# Side-chain changes in a minibinder against a Solitalea response regulator

A proline in a surface loop of the target, flanked by a lysine and a phenylalanine, lies beneath the first helix of the starting binder. The target is the CheY-like receiver domain of a Solitalea response regulator, and the binder is a 72-residue miniprotein with two helices and an N-terminal loop. All structures here are computed, and every verdict on binding is a prediction from a modelled interface, not a measurement.

Target sequence: MDKLRQKILIVDDEQDICRLLEFVLVKNGYEVRYVHTLSDGLTTLTSDSPTIIFLDINLPDGSGLDALPAIKSSHPQSTIISISALDAKEKALANGASYFIGKPFTINEINSIVNSIVH

Starting binder sequence: NLNSRLREVRYSAADKREVRRLIRAFLRAVDKLKEAEKSDSARSRRLAAKYAREIEAIMAQMAELQERSIVP

Predicted complex (target, then binder):
């Protein structure tokens, strides 16, 4: 964390959510990239090793919830934060998410999560 | 479990709508700030300061909404 710029991948089909996250996380010193589909997220993960992954469980081309075990297996050092408008916390944590956050969320909720990871 | 170290937040339907409204207002203010920062005039610097204050005000409203929504 403190020696290199940490990388974050956001996989969420809602533009305003991606923009909110990007603003907060860039201000916190992260290098941030976002994509809007599960397949683009998986493709990015074949060549990138982000420290933190924000993963929406409902994506236009598949289930982020179902993809969680494979993502965690291939990136065990990544912290995965699941995002959902649905009450899926227990399922997300069981599938390998480190955190769950309900949509919509505030800037303060994101700051709290990030501060818990880095401090 | 990292999730156990964070306080749970649960919004009413009305508060979810307000959070989404605040997100949209926040992003509009960010866009206006970025536009103002493209110029280096006294007017542009005043606009940037205005939008920066607006962003801070919206963040304070979000914090208040979150605080009253923490699950005991």
């Amino acid at each position: 964390m403190d020696k290199l710029r940490q990388k974050i991948l956001i996989v969420d089909d809602e533009q305003d959510i991606c923009r909110l996250l990007e603003f907060v996380l860039v201000k916190n010193g992260y290098e941030v990239r976002y994509v809007h589909t599960l397949s683009d997220g998986l493709t990015t993960l074949t060549s990138d090793s982000p420290t933190i992954i924000f993963l929406d469980i409902n994506l236009p081309d598949g289930s982020g919830l179902d993809a969680l075990p494979a993502i965690k297996s291939s990136h065990p050092q990544s912290t995965i934060i699941s995002i959902s408008a649905l009450d899926a916390k227990e399922k997300a944590l069981a599938n390998g998410a480190s955190y769950f956050i309900g949509k919509p969320f505030t800037i303060n909720e994101i700051n709290s999560i990030v501060n818990s990871i880095v401090h | 479990n990292l999730n156990s170290r964070l306080r749970e937040v649960r919004y009413s339907a009305a508060d979810k709508r307000e959070v989404r409204r605040l997100i949209r207002a926040f992003l509009r203010a960010v866009d206006k700030l970025k536009e103002a920062e493209k110029s280096d005039s006294a007017r542009s610097r005043r606009l940037a300061a205005k939008y920066a204050r607006e962003i801070e005000a919206i963040m304070a409203q979000m914090a208040e909404l979150q605080e009253r929504s923490i699950v005991p």

The binder's first helix runs from that proline, Pro104, across a target helix bearing Asp16, Arg19, Leu20 and Phe23. Its second helix meets target Thr106 to Glu109, and its N-terminal loop reaches target Leu93 and Tyr99. Each round changes the current lead, initially the starting design, and is compared with it. Changes always refer to binder residues.

## Round 1: Leu2→Gln

The Leu2→Gln variant shows essentially unchanged predicted binding. Leu2, in the N-terminal loop, rests on target Tyr99, whereas the polar glutamine finds no stable partner. The hydrogen bond from binder Arg5 to the backbone of target Ser116 also disappears. Neither contact appears essential, and the starting design remains the current lead.

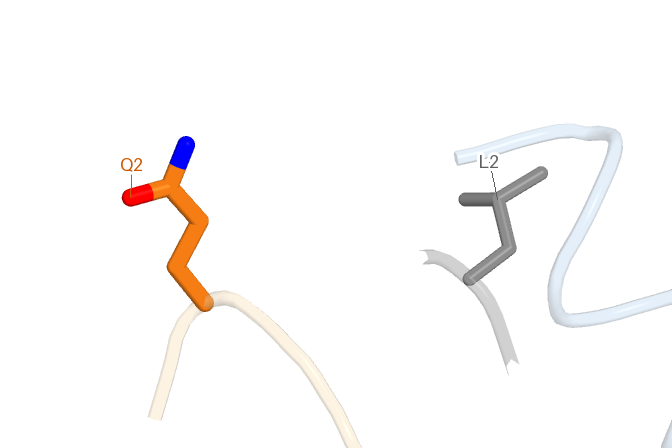
Leu2→Gln, with the old binder laid onto the new pose; close-ups show old side chains in gray, new ones in orange and target residues in blue, though none is near enough to draw here. Dashes in these pictures mark polar contacts in a single prediction; the text follows the consensus of the predictions, so the two can differ.

## Round 2: Asn3→His, Arg20→His, Met62→Leu, Gln66→Glu

This variant is dropped, as it is predicted to bind far worse. No reliable pose emerges, so only the original contacts can be described. Binder Asn3 touches target Leu93 and Tyr99, Arg20 forms a salt bridge with target Glu14, Met62 lies against target Thr106 and Ile107, and Gln66 hydrogen-bonds to target Thr106 and the Glu109 backbone. Losing the salt bridge or placing an acid beside Glu109 could be costly, but the changes cannot be separated.

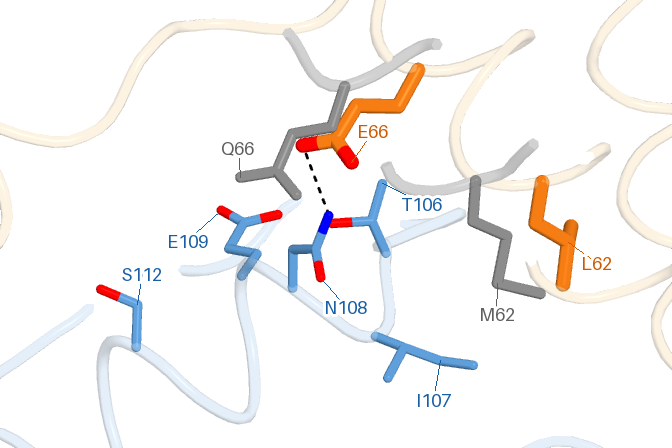
Gln66→Glu and Met62→Leu beside target Thr106, Ile107, Asn108 and Glu109.

## Round 3: Leu2→Ile

If Leu2→Ile were made, predicted binding would stay about the same. Isoleucine preserves the hydrophobic contact with target Tyr99. The Arg5 hydrogen bond is again lost, as are backbone-mediated bonds from binder Ala63 to target Asn108 and from binder Gln66 to target Glu109, with little apparent cost. The change is not kept.

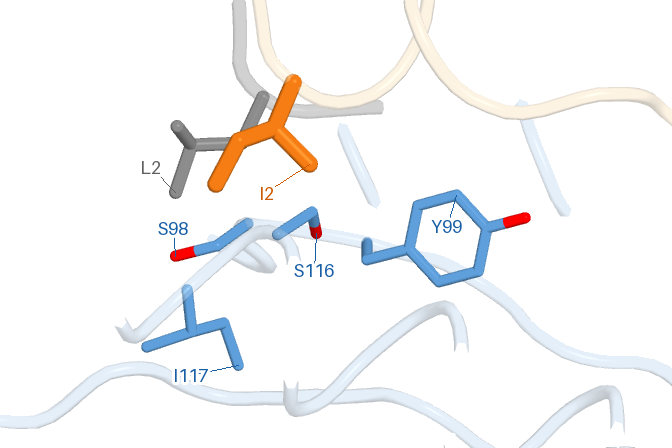
Leu2→Ile near target Ser98 and Tyr99.

## Round 4: Val19→Thr, Arg20→Asp, Leu27→Ile, Met62→Thr

The variant shows sharply reduced predicted binding and is discarded. Its placement on the target is uncertain. In the current lead, Val19 covers target Pro104, Phe105 and Thr106, and Leu27 lies against target Asp16 and Arg19. The threonines make the binding face more polar, and Asp20 would put a negative charge near target Glu14. Either effect might contribute, though neither is tested alone.

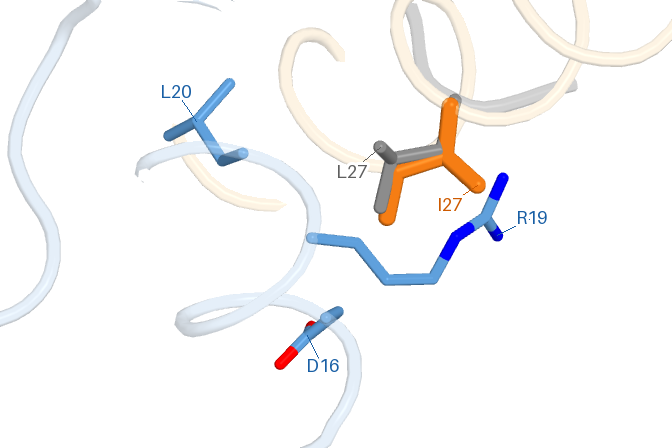
Leu27→Ile laid onto the earlier design's pose, with target Asp16, Arg19 and Leu20.

## Round 5: Leu2→Lys

Leu2→Lys brings no predicted gain or loss and is set aside. Lysine still lies against target Tyr99, presumably through its aliphatic stem, while the Arg5 hydrogen bond is lost once more. Position 2 thus tolerates hydrophobic, polar and charged side chains, as might be expected at the interface's edge.

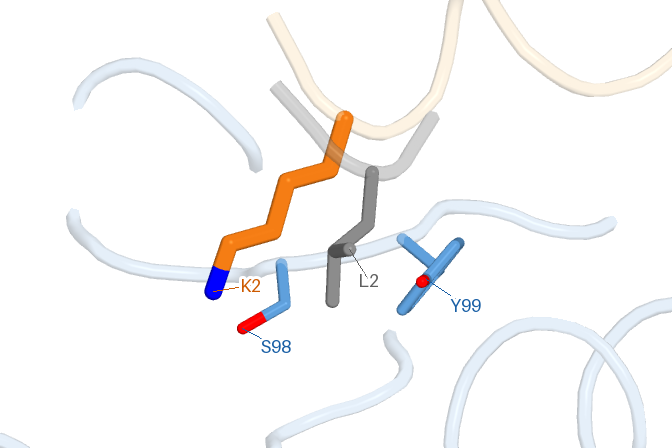
Leu2→Lys beside target Ser98 and Tyr99.

## Round 6: Leu27→Trp

With Leu27→Trp, binding would probably be severely compromised, so leucine stays. Leucine in this first-helix position touches target Asp16 and Arg19. Tryptophan reaches target Arg19, Leu20 and Phe23 and hydrogen-bonds to the Asp16 backbone, while binder Gln66 loses its bond to the target Glu109 backbone. These contacts do not explain so large a decline. The bulky ring may hinder the seating of the helix.

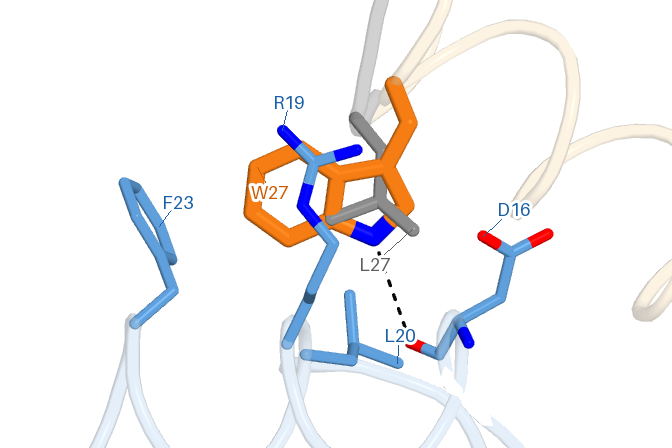
Leu27→Trp among target Asp16, Arg19, Leu20 and Phe23.

## Round 7: Arg5→Ser, Tyr11→Arg, Ile23→Met, Leu27→Gln

This variant shows much weaker predicted binding and is not retained. The model cannot place it with confidence. The changes remove the Arg5 side chain that reaches target Ser116, the Tyr11 ring that rests on and hydrogen-bonds to target Glu109, and two branched hydrophobic residues of the first helix, including Ile23 against target Leu20. Earlier rounds lose the Arg5 bond harmlessly, which points tentatively to the other changes.

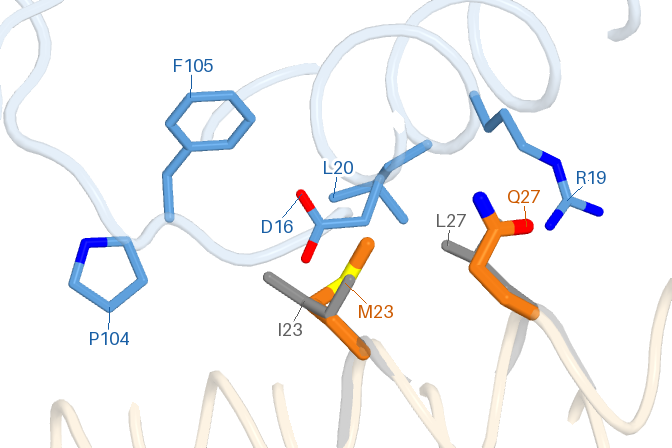
Ile23→Met and Leu27→Gln laid onto the earlier design's pose, with target Asp16, Arg19, Leu20, Pro104 and Phe105.

## Round 8: Asp31→Glu

Asp31→Glu is neutral in the prediction and is not adopted. Asp31, on the first helix, forms a salt bridge with target Arg19, but the longer glutamate holds no lasting contact despite its identical charge. Binder Val19 also loses target Phe105, and the Arg5 and Ala63 hydrogen bonds lapse. The salt bridge appears dispensable.

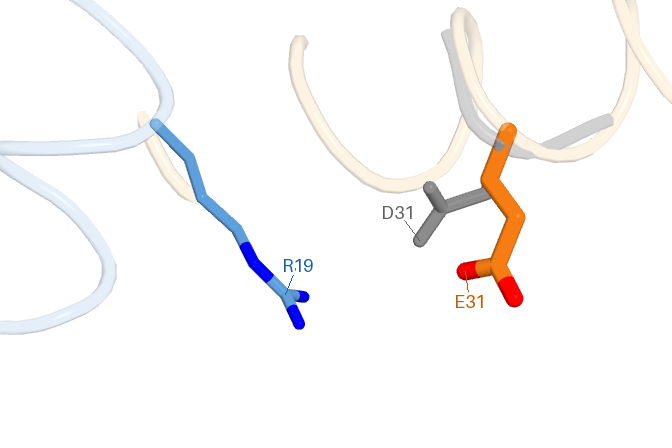
Asp31→Glu beside target Arg19.

## Round 9: Leu2→Ile, Tyr11→Lys, Met62→Leu, Ala63→Met

If these changes were made together, binding would be expected to fall steeply, and they are rejected. No dependable pose is available. Leu2→Ile is neutral alone, so suspicion falls on replacing Tyr11 at target Glu109, reshaping Met62 beside target Ile107, or enlarging Ala63, whose backbone bonds to target Asn108. Lysine could in principle pair with Glu109, but that possibility does not rescue this combination.

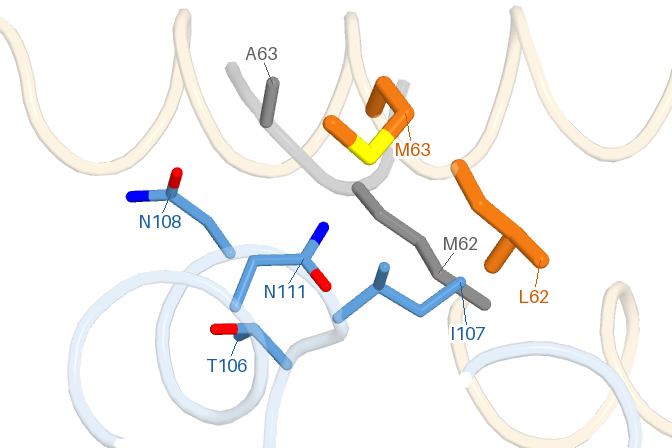
Met62→Leu and Ala63→Met near target Thr106, Ile107, Asn108 and Asn111.

## Round 10: Tyr11→Ser

The Tyr11→Ser variant shows greatly reduced predicted binding, and tyrosine is retained. Serine keeps a hydroxyl but is apparently too short to reproduce the hydrogen bond and packing with target Glu109. Further along the loop, binder Leu2 and Asn3 lose target Tyr99, and Asn3 also loses target Leu93. This isolated change suggests that Tyr11 anchors the N-terminal loop, which may also help explain rounds 7 and 9.

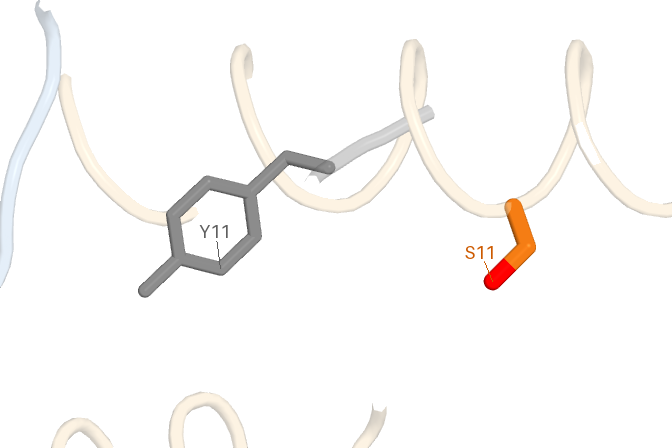
Tyr11→Ser, with the old binder laid onto the new pose and no target residue close enough to draw.

## Round 11: Tyr11→His, Arg20→Met, Ile23→Tyr, Gln66→Arg

This combination is dropped, with far poorer predicted binding. His11 only grazes target Pro104, Thr106 and Glu109. Met20 keeps target Pro104 but gives up the Glu14 salt bridge, and Arg66 lies against target Asn108 and Glu109 without glutamine's hydrogen bonds. The N-terminal loop sheds contacts with target Tyr99, Ser112 and Ser116.

There are gains too. Tyr23 extends beyond target Leu20 to Ile17 and Phe105, hydrogen-bonding to the Phe105 backbone, while binder Glu8 pairs with target Lys89 and Leu27 reaches target Leu20. The losses presumably outweigh them.

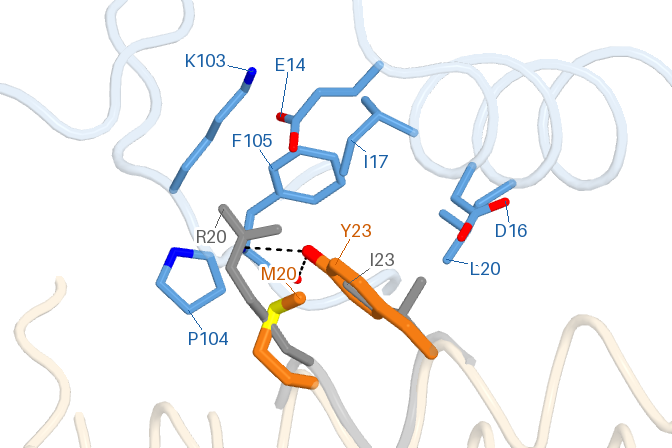
Ile23→Tyr and Arg20→Met with target Glu14, Ile17, Leu20, Pro104 and Phe105.

## Round 12: Ile23→Phe

If Ile23→Phe were made, computed binding would be largely unaffected. Isoleucine touches only target Leu20, and the ring adds Asp16 and Ile17. Binder Phe26 gains target Val24 and Leu27 gains target Leu20, but binder Leu6 and Val9 lose target Ser112 and Glu109, respectively. There is evidently room for an aromatic ring, although this one yields no net advantage and is not kept.

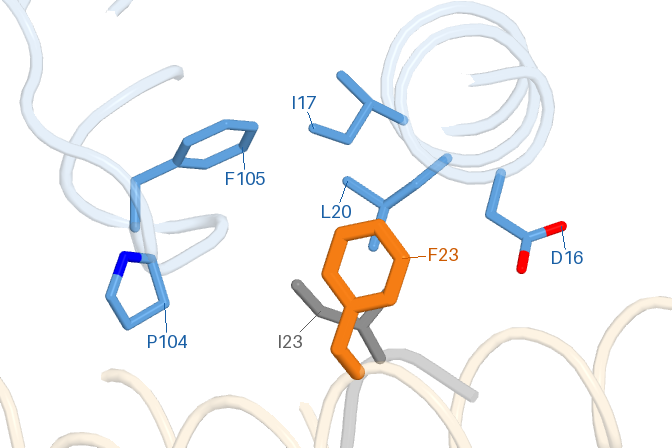
Ile23→Phe among target Asp16, Ile17, Leu20, Pro104 and Phe105.

## Round 13: Glu8→Asp

The Glu8→Asp variant shows about the same predicted binding as the current lead, which stands. Glu8, in the N-terminal loop, merely brushes target Lys89, whereas aspartate forms a salt bridge with it. Binder Asn3 meanwhile loses target Leu93. The new ion pair may be worth little because water competes for both charges.

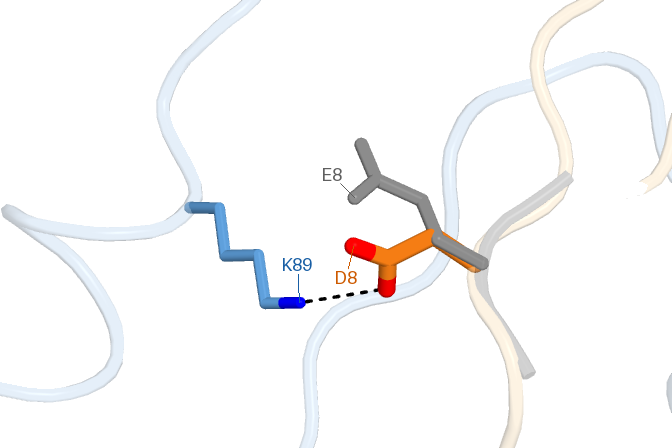
Glu8→Asp beside target Lys89.

## Round 14: Arg20→Val, Ile23→Glu, Leu27→Ser, Gln66→Met

This variant is predicted to bind worse and is dropped. The binder adopts a different pose, in which Val20 and Met66 have no persistent target contact, Glu23 only skims target Asp16, and Ser27 hydrogen-bonds to target Arg19. Polar groups replace hydrophobic packing, and hydrophobic groups replace polar links to target Glu14 and Thr106. That double mismatch plausibly underlies the shift, without implicating any single change.

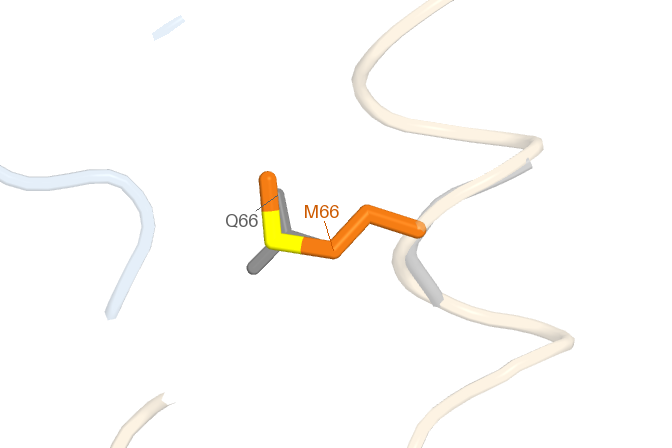
Gln66→Met, with the old binder laid onto the new pose and no target residue within drawing range.

## Round 15: Arg5→Met, Glu8→Lys, Ile23→Phe, Phe26→Tyr

If this set were introduced, predicted binding would suffer heavily, so it is left out. No trustworthy pose results. Ile23→Phe is tolerated alone, and the Arg5 bond appears expendable. Lys8 could repel target Lys89, while Tyr26 would add a hydroxyl where binder Phe26 sits among the hydrophobic target residues Leu20, Phe23 and Ile107. Both explanations remain conjectures.

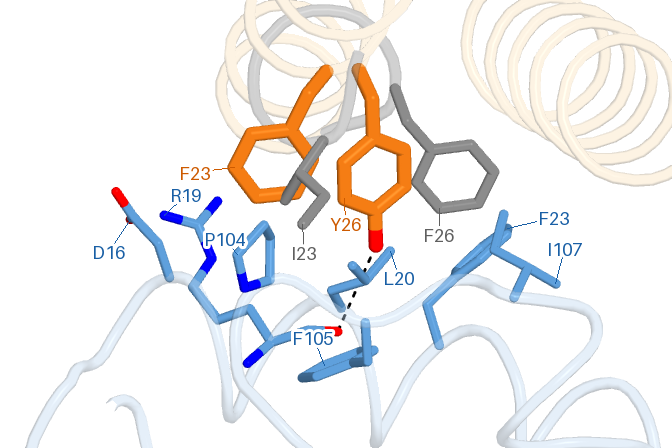
Phe26→Tyr and Ile23→Phe with target Leu20, Phe23, Pro104, Phe105 and Ile107.

## Round 16: Ile23→Trp

The Ile23→Trp variant shows improved predicted binding and becomes the current lead. Where isoleucine touches only target Leu20, tryptophan spans Ile17, Leu20, Pro104 and Phe105 and hydrogen-bonds to the Phe105 backbone. Binder Phe26 gains target Val24 and Leu27 gains target Leu20, while Val19 relinquishes target Phe105 and Thr106 and the Arg5 bond is lost.

The indole seems to suit this hollow by combining a broad hydrophobic face with a hydrogen-bond donor, which phenylalanine lacks. Tyrosine makes a similar bond in round 11, but the accompanying changes obscure its value.

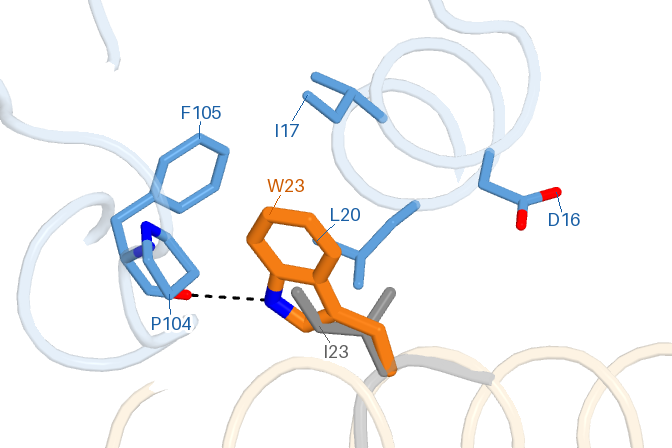
Ile23→Trp among target Asp16, Ile17, Leu20, Pro104 and Phe105.

## Round 17: Leu2→Pro, Asn3→Gln, Met62→Glu, Leu65→Ile

This variant is a keeper, predicted to bind better than the Trp23 design on which it is built. Pro2 maintains the contact with target Tyr99. Gln3 retains target Leu93 and the hydrogen bond that Asn3 makes to the target Phe100 backbone in the Trp23 design, and trades Tyr99 for Lys89.

On the second helix, Glu62 preserves methionine's packing on target Thr106 and Ile107 and adds a hydrogen bond to the Ile107 backbone, probably accepting from its amide. Neither leucine nor isoleucine at position 65 steadily touches the target. Binder Gln66 gains a bond to target Asn108 and loses that to the Glu109 backbone, and the Ala63 bond disappears. The gain belongs to the set, since no change is isolated.

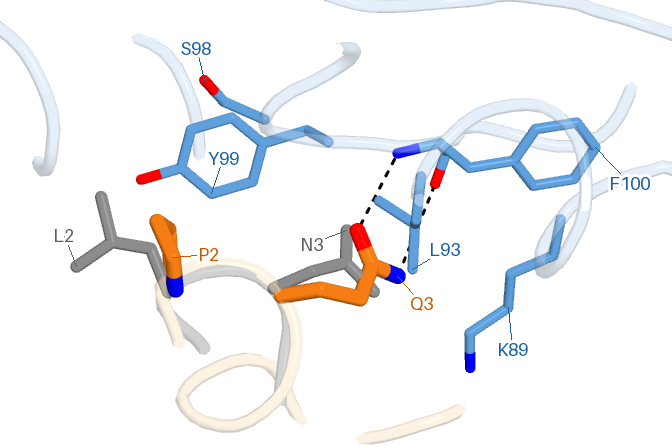
Asn3→Gln and Leu2→Pro near target Lys89, Leu93, Tyr99 and Phe100.

## The resulting design

The best design overall carries Ile23→Trp together with Leu2→Pro, Asn3→Gln, Met62→Glu and Leu65→Ile. It is predicted to bind better than the starting design, and its interface is modelled with confidence.

Final binder sequence: NPQSRLREVRYSAADKREVRRLWRAFLRAVDKLKEAEKSDSARSRRLAAKYAREIEAIMAQEAEIQERSIVP

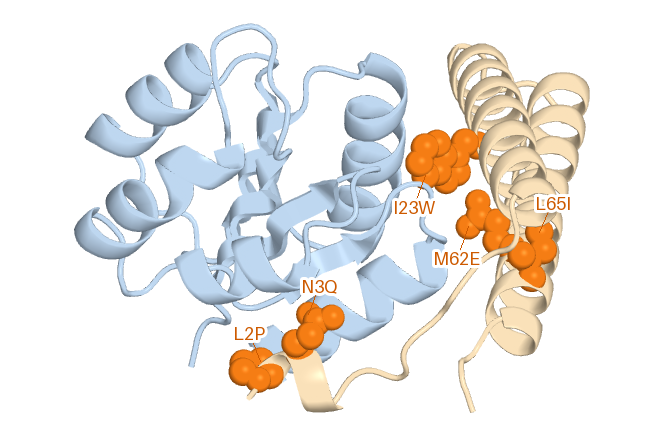
The final complex, with the target in pale blue, the binder in pale orange and side chains that differ from the start as orange spheres.

## What the target wants from a binder

The predictions favor a hydrophobic first-helix face with tryptophan at binder position 23, bridging target Ile17 and Leu20 to Pro104 and Phe105. Beside it, the best design keeps Phe26 against target Leu20, Phe23, Val24 and Ile107, and a moderately sized Leu27. Tyrosine at binder position 11 is the best-supported anchor for the loop, reaching target Glu109.

Around this core, the favored design uses Arg20 to pair with target Glu14, and Gln3, Glu62 and Gln66 to hydrogen-bond with target Phe100 and the stretch from Thr106 to Asn108, although these roles are never tested singly. Binder position 2 is permissive, and the salt bridges at positions 8 and 31 make little predicted difference.

The clearest things to avoid are shrinking Tyr11 to serine and enlarging Leu27 to tryptophan. Combinations that remove Arg20 or make the hydrophobic face more polar also fare poorly. Additional contacts do not by themselves improve predicted binding, and bulk appears to pay where its shape and hydrogen bonding both match the target.